The starting design, a 75-residue minibinder, laid a four-stranded sheet against a helix of its target, a PilZ domain-containing protein.

Target: MPLNMDQDTKTNGSREHAFEKFSIDRPGKIIFVGHHLSTKTSFRCLIRSISLHGAELEVSPHLPVPNNFFLEILGIHDDIGCTVIRREEEKVTVGFNMLIDAEFLHHVIRLNFETSH

Starting design: PRYFNPNQRASAQRVTAPNGRTYQMLVIQYLESGSWKALAVDEEKRVYEVDIPADPSSVDEVIERALEEIERRLQ

In silico complex, binder last:
């Protein structure tokens, strides 16, 4: 019997997941070096969720997203190194190559909701 | 780009208030000042920001105080 990977956290305070994903709706770009190693290529995407560890993106299902790329988030100059975890048609799930700063995540969430109010 | 910041500690969790409402909450502790910040997003995608001074001793206290303040604003 394989080891149980259910890492039940304490339920006091009703916390279920230490790496909660925040639902957002922010345009971005997938940036990488294409088949011609001297040129950068970018695909438009929509960032549907983000956490300290990763993100879920929507991108045209016909576009060949590479396994490693940089994510640009609209309104933010810093790019985030990403590795694809899985792809299901238009949905691309990525992990960040390094944990992002909590203030950076806070900033992304605030920018996303400024247009709502 | 800022990846890791050793002057901060953070957690992100889904929390349920006593009234049954759920929030996605990011909690940041600023280690230099000892102050905290909570950012919460409810099921209707409304965002709440709560600044908490440096008297709480735990994330759980911050979450509780943030939920209390959010409820106060909703009255």
């Amino acid at each position: 019997m394989p080891l149980n990977m259910d890492q039940d956290t304490k339920t006091n305070g009703s916390r279920e997941h230490a790496f909660e994903k925040f639902s957002i709706d922010r345009p971005g770009k997938i940036i990488f070096v294409g088949h011609h190693l001297s040129t950068k290529t970018s695909f438009r995407c929509l960032i549907r969720s983000i956490s300290l560890h990763g993100a879920e993106l929507e991108v045209s299902p016909h576009l060949p997203v590479p396994n490693n790329f940089f994510l640009e988030i609209l309104g933010i100059h810093d790019d985030i190194g990403c590795t694809v975890i899985r792809r299901e048609e238009e949905k691309v799930t990525v992990g960040f190559n390094m944990l992002i700063d909590a203030e950076f995540l806070h900033h992304v969430i605030r920018l996303n909701f400024e247009t709502s109010h | 780009p800022r990846y890791f910041n050793p002057n901060q500690r953070a957690s992100a969790q889904r929390v349920t208030a006593p009234n049954g409402r759920t929030y996605q909450m990011l909690v940041i502790q600023y280690l230099e000042s000892g102050s905290w910040k909570a950012l919460a997003v409810d099921e209707e995608k409304r965002v709440y920001e709560v600044d908490i001074p440096a008297d709480p001793s735990s994330v759980d206290e911050v979450i509780e105080r943030a939920l209390e303040e959010i409820e106060r604003r909703l009255q």

Binder residues L26, I28, L39, V41 and V47 covered the target's F22 and its helix from A102 to F113, while the binder's N-terminal loop and first strand made backbone hydrogen bonds on either side. All structures were predicted, and each binding outcome was computed from the modelled interface rather than measured. Each candidate carried substitutions in the template, the best binder up to that point.

The first candidate combined R2->P, Y3->F and Q24->R. In the target, the original loop residues had contacted M98, I100 and D101, and the glutamine had hydrogen-bonded to E20 and K21. The ranking was essentially unchanged. Proline met target D78 and F104 and arginine paired with target E20, but phenylalanine kept only target M98, so gains and losses may have cancelled.

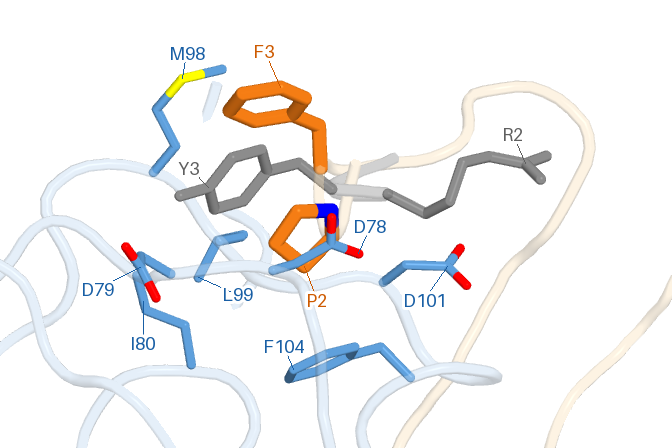
Y3->F and R2->P near target D78, M98, D101 and F104, with old side chains gray, new ones orange and target residues blue. Only one of the repeated predictions is pictured each time, with dashes for its possible hydrogen bonds; only those that persist from model to model count as bonds in the text.

P1->Y, T16->G and L39->H replaced a proline touching target D78, a threonine grazing target S14 and a leucine resting on target H106 and I109. This candidate ranked far worse and could not be placed reliably. A polar ring in a hydrophobic contact or a flexible glycine in a strand could have been responsible.

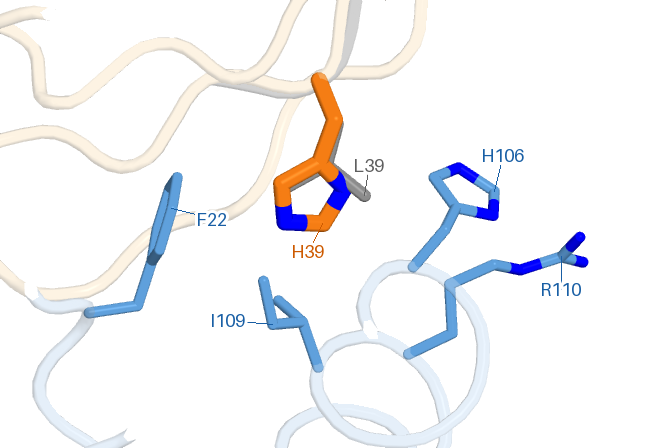
L39->H laid onto the template's pose, near target H106 and I109.

L26->K and V41->A altered the side chains covering target F22, L105 and H106, and target F113, respectively. Much weaker binding was predicted, with no dependable pose. Burying a charge would probably be costly, although the shorter alanine may also have contributed.

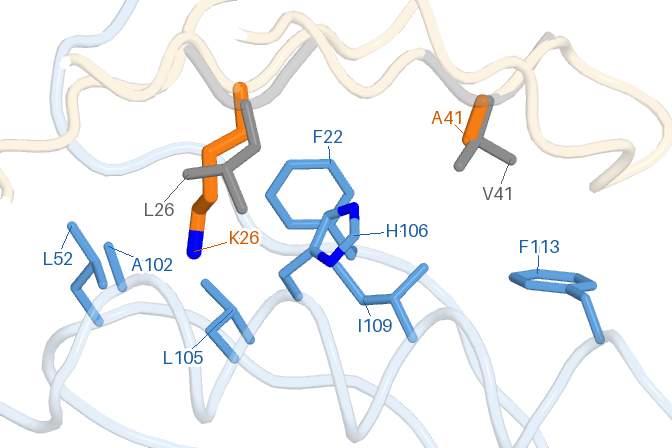
L26->K and V41->A laid onto the template's pose, near target F22, L105, H106 and F113.

Q8->R changed a first-strand glutamine that only brushed target D101, A102 and E103. The candidate was expected to be a much stronger binder and became the template. Arginine formed a salt bridge with target D101 and lay against E103, suggesting that a long, positive side chain suited this acidic patch.

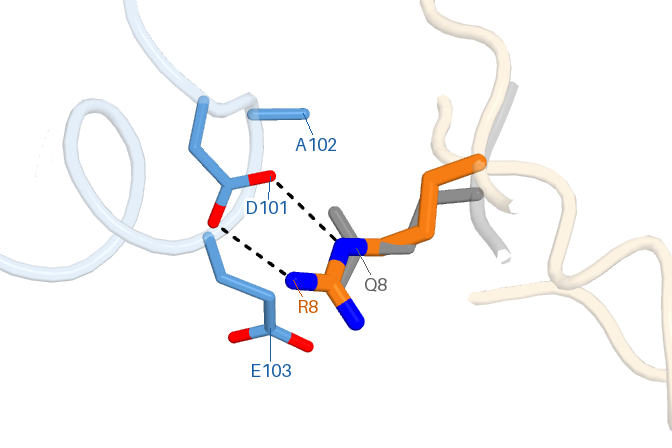
Q8->R beside target D101, A102 and E103.

Next came R2->P with E49->D. In this template the loop arginine formed a salt bridge with target D78, and the fourth-strand glutamate engaged target H106 and R110. The pair ranked better and was carried forward. Proline gave up the salt bridge but retained target D78, F104 and the backbone bond to D101, while aspartate preserved both polar links. A stiffer loop or a less flexible acid may have made these contacts cheaper to form.

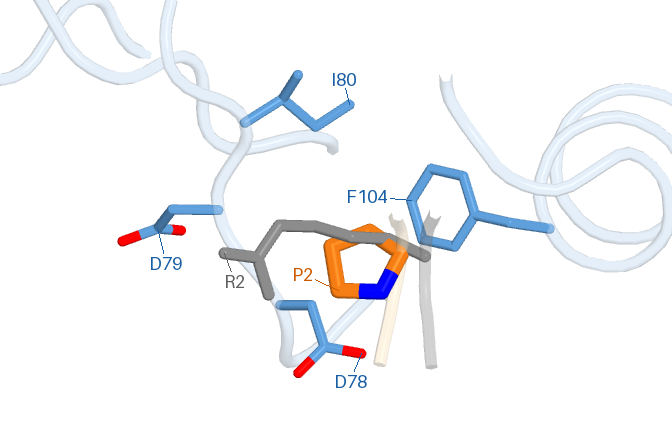
R2->P beside target D78, I80 and F104.

R8->G removed the side chain paired with target D101, and the candidate was predicted to bind more weakly. Glycine made no lasting contact, supporting the value of the salt bridge, though several contacts with target E20 also disappeared.

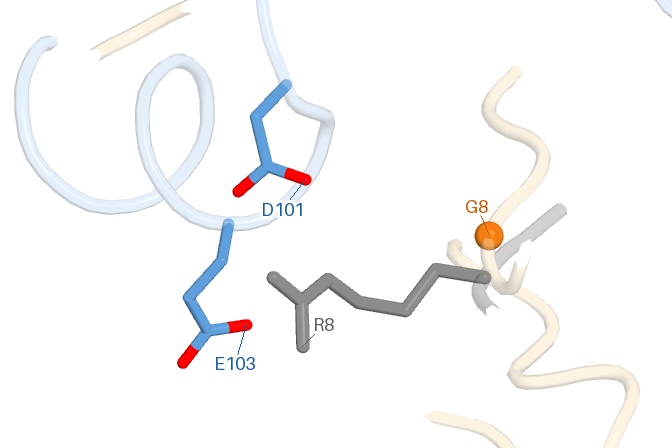
R8->G beside target D101 and E103.

R14->H and D49->Y replaced the salt-bridge partners of target E20 and R110, respectively. The result ranked far worse. The binder adopted a different pose, with tyrosine against target F70, G81 and N97, perhaps because the two charge pairs had helped to orient it.

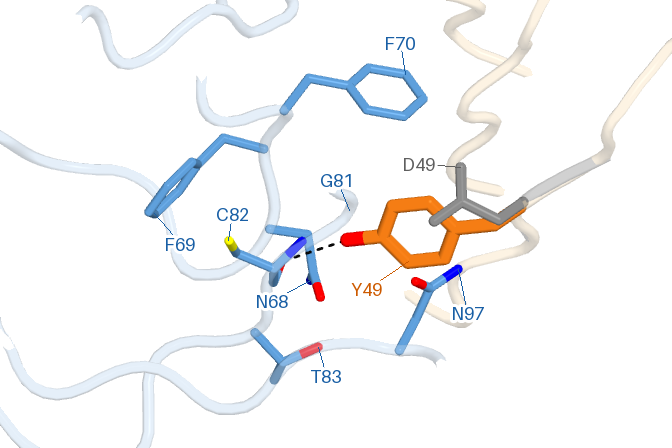
D49->Y near target F70, G81 and N97, with the old binder laid onto the new pose.

Another candidate combined A12->E, A17->T and I28->E. Binder A12 had touched target E20 and F22, binder A17 nothing consistently, and binder I28 target A102 and H106. A much weaker binder was expected. The glutamate at position 12 reached target S51 and L52, and that at 28 bonded to the backbone of target E103. Adding acids near an already acidic surface was plausibly unfavorable.

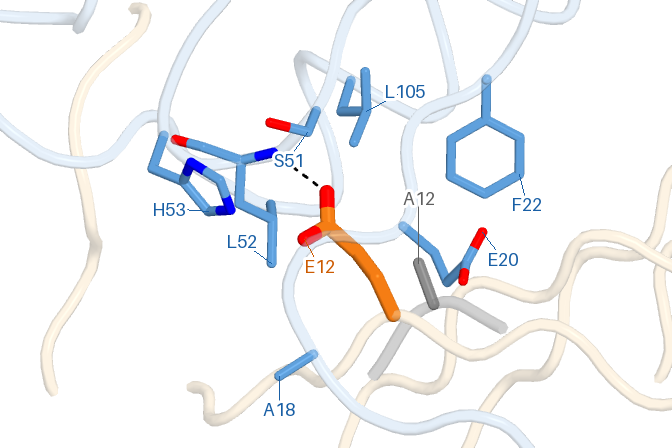
A12->E among target E20, F22, S51 and L52.

Q24->M, D42->S and E44->L changed a second-strand glutamine that contacted target E20, K21 and F22, plus two acids without steady target contacts. Predicted to bind more tightly, this candidate became the template. Methionine lay against target E20 and F22, and binder A12 gained backbone bonds to target A18 and E20. Better nonpolar packing may have helped, as may the reduced negative charge, although positions 42 and 44 still made no stable contact.

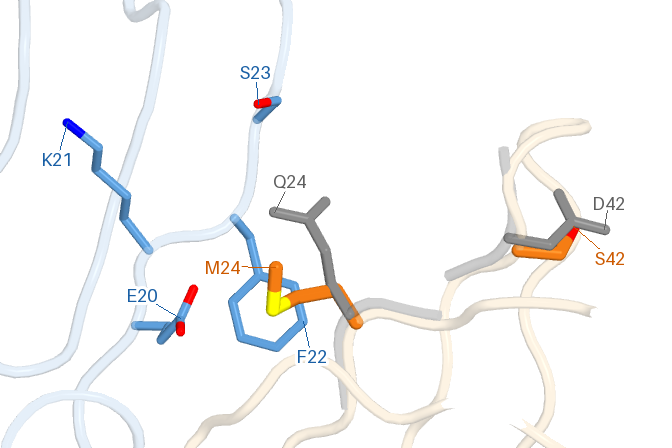
Q24->M and D42->S, with target E20, K21 and F22.

L26->I exchanged the second-strand leucine contacting target F22, L105 and H106 for its isomer. It ranked far worse. Isoleucine reached only target L105, and the backbone bonds of binder A12 were lost. The site apparently required leucine's shape as well as its hydrophobicity.

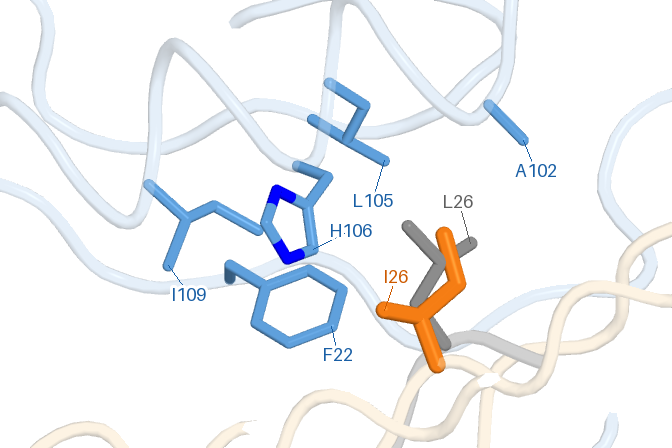
L26->I among target F22, L105 and H106.

P1->I, Y3->F and M25->K were tested together. The tyrosine had touched target I80 and M98 and bonded to the G81 backbone, whereas the proline and methionine merely skimmed target D78 and F22. Binding was predicted to be much weaker, and no reliable pose emerged. Phenylalanine had been tolerated in an earlier combination, casting some suspicion on the lysine.

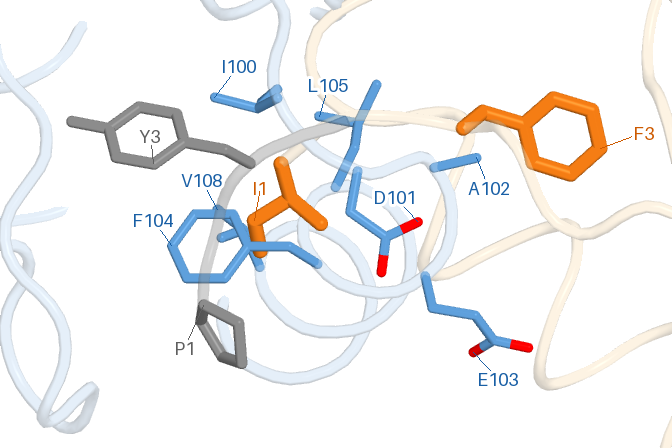
Y3->F and P1->I laid onto the template's pose, with target I100, D101 and F104.

M24->Q, L39->I and V47->S affected contacts with target E20 and F22, with target H106, I109 and R110, and with target F113, respectively. The candidate ranked worse. Glutamine recovered its hydrogen bonds and serine stayed on target F113, but isoleucine kept only target H106. The added polar contacts seemingly did not repay the lost packing.

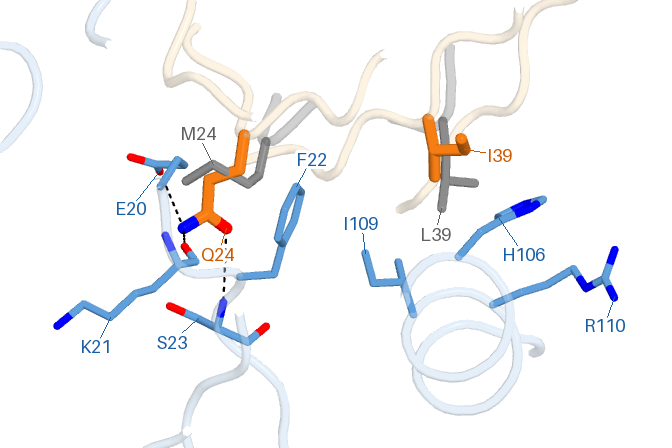
M24->Q and L39->I near target E20, F22, H106 and I109.

M25->N changed a second-strand residue in only marginal contact with target F22. This candidate was expected to be a far weaker binder and had no trustworthy pose. Direct contacts did not explain this; asparagine, which is poorly suited to strands, may have destabilized the binder's fold.

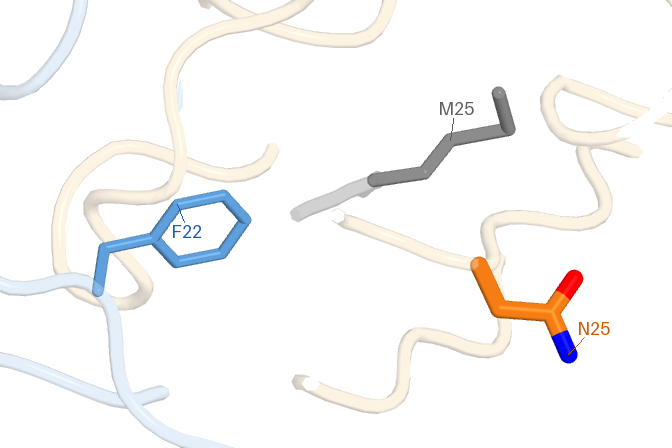
M25->N laid onto the template's pose, near target F22.

V41->F enlarged a third-strand residue touching target F22 and F113. The prediction was for much weaker binding. Phenylalanine kept both partners, but binder Y3, S11 and A12 lost contacts, suggesting that the extra bulk disturbed the seating of the sheet.

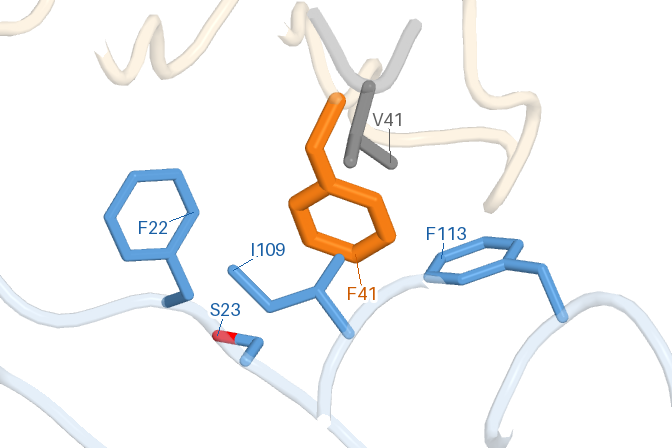
V41->F beside target F22, I109 and F113.

A12->L and M24->R replaced two residues bordering target E20 and F22. Together they ranked far worse. Leucine extended to target S51, L52 and L105, and arginine formed a salt bridge with target E20, yet the backbone bonds at binder position 12 vanished. The larger side chains may have held the first strand away.

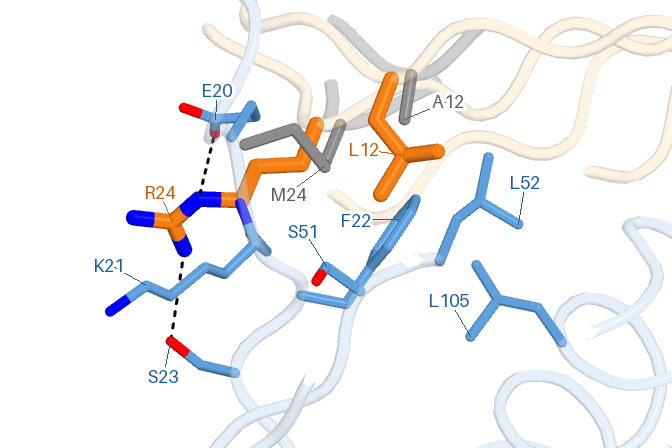
A12->L and M24->R near target E20, F22, L52 and L105.

A10->L and I28->Y enlarged an alanine just reaching target F19, L52 and A102 and an isoleucine on target A102 and H106. Predicted binding stayed about the same, and the template was retained. Leucine settled against target F19 and L52 and tyrosine hydrogen-bonded to target H106, but losses at binder Y3 and R8 possibly offset these gains.

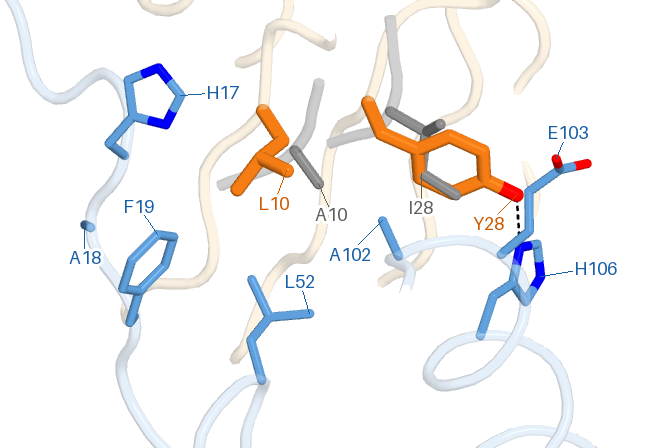
I28->Y and A10->L near target F19, L52, A102 and H106.

P2->R, R8->Q and D49->E restored three starting residues. The proline had touched target D78, I80 and F104, while the arginine and aspartate had paired with target D101 and R110. The candidate was predicted to bind much more weakly. Position 2 gained a salt bridge to target D78 but lost its backbone bond, glutamate kept target R110, and glutamine scarcely reached target D101. Given the earlier single substitutions, position 8 probably accounted for part of the decline.

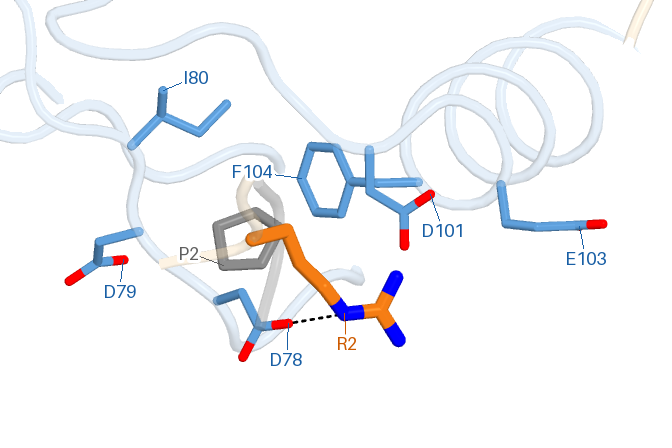
P2->R beside target D78, I80, D101 and F104.

The best design overall carried R2->P, Q8->R, Q24->M, D42->S, E44->L and E49->D. It ranked far better than the start, and its interface was predicted with confidence.

Final design: PPYFNPNRRASAQRVTAPNGRTYMMLVIQYLESGSWKALAVSELKRVYDVDIPADPSSVDEVIERALEEIERRLQ

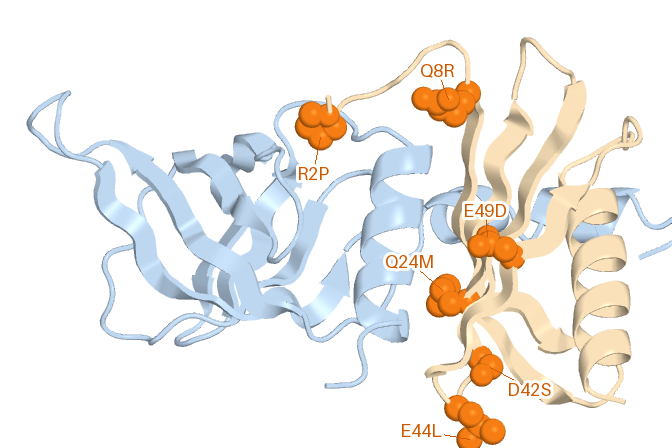
The final complex, with the target pale blue, the binder pale orange and side chains differing from the start as orange spheres.

Taken together, the predictions favored a closely fitted hydrophobic sheet over target F22, L105, H106, I109 and F113, built from binder L26, L39 and V41 and flanked by M24, I28 and V47. Around it they favored complementary charges: most clearly arginine at binder position 8 for target D101, and probably an acid at 49 for target R110. A small residue at binder position 12 appeared to suit backbone pairing with target A18 and E20, while binder P2, Y3 and F4 held the loop against target I80, M98, L99 and F104.

Single substitutions argued against isoleucine at binder position 26, an aromatic ring at 41, glycine at 8 and asparagine at 25, despite the last lying largely outside the interface. With less certainty, because they came in combinations, the predictions also disfavored charges at 26 or 28, larger residues at 12 and replacement of the leucine at 39.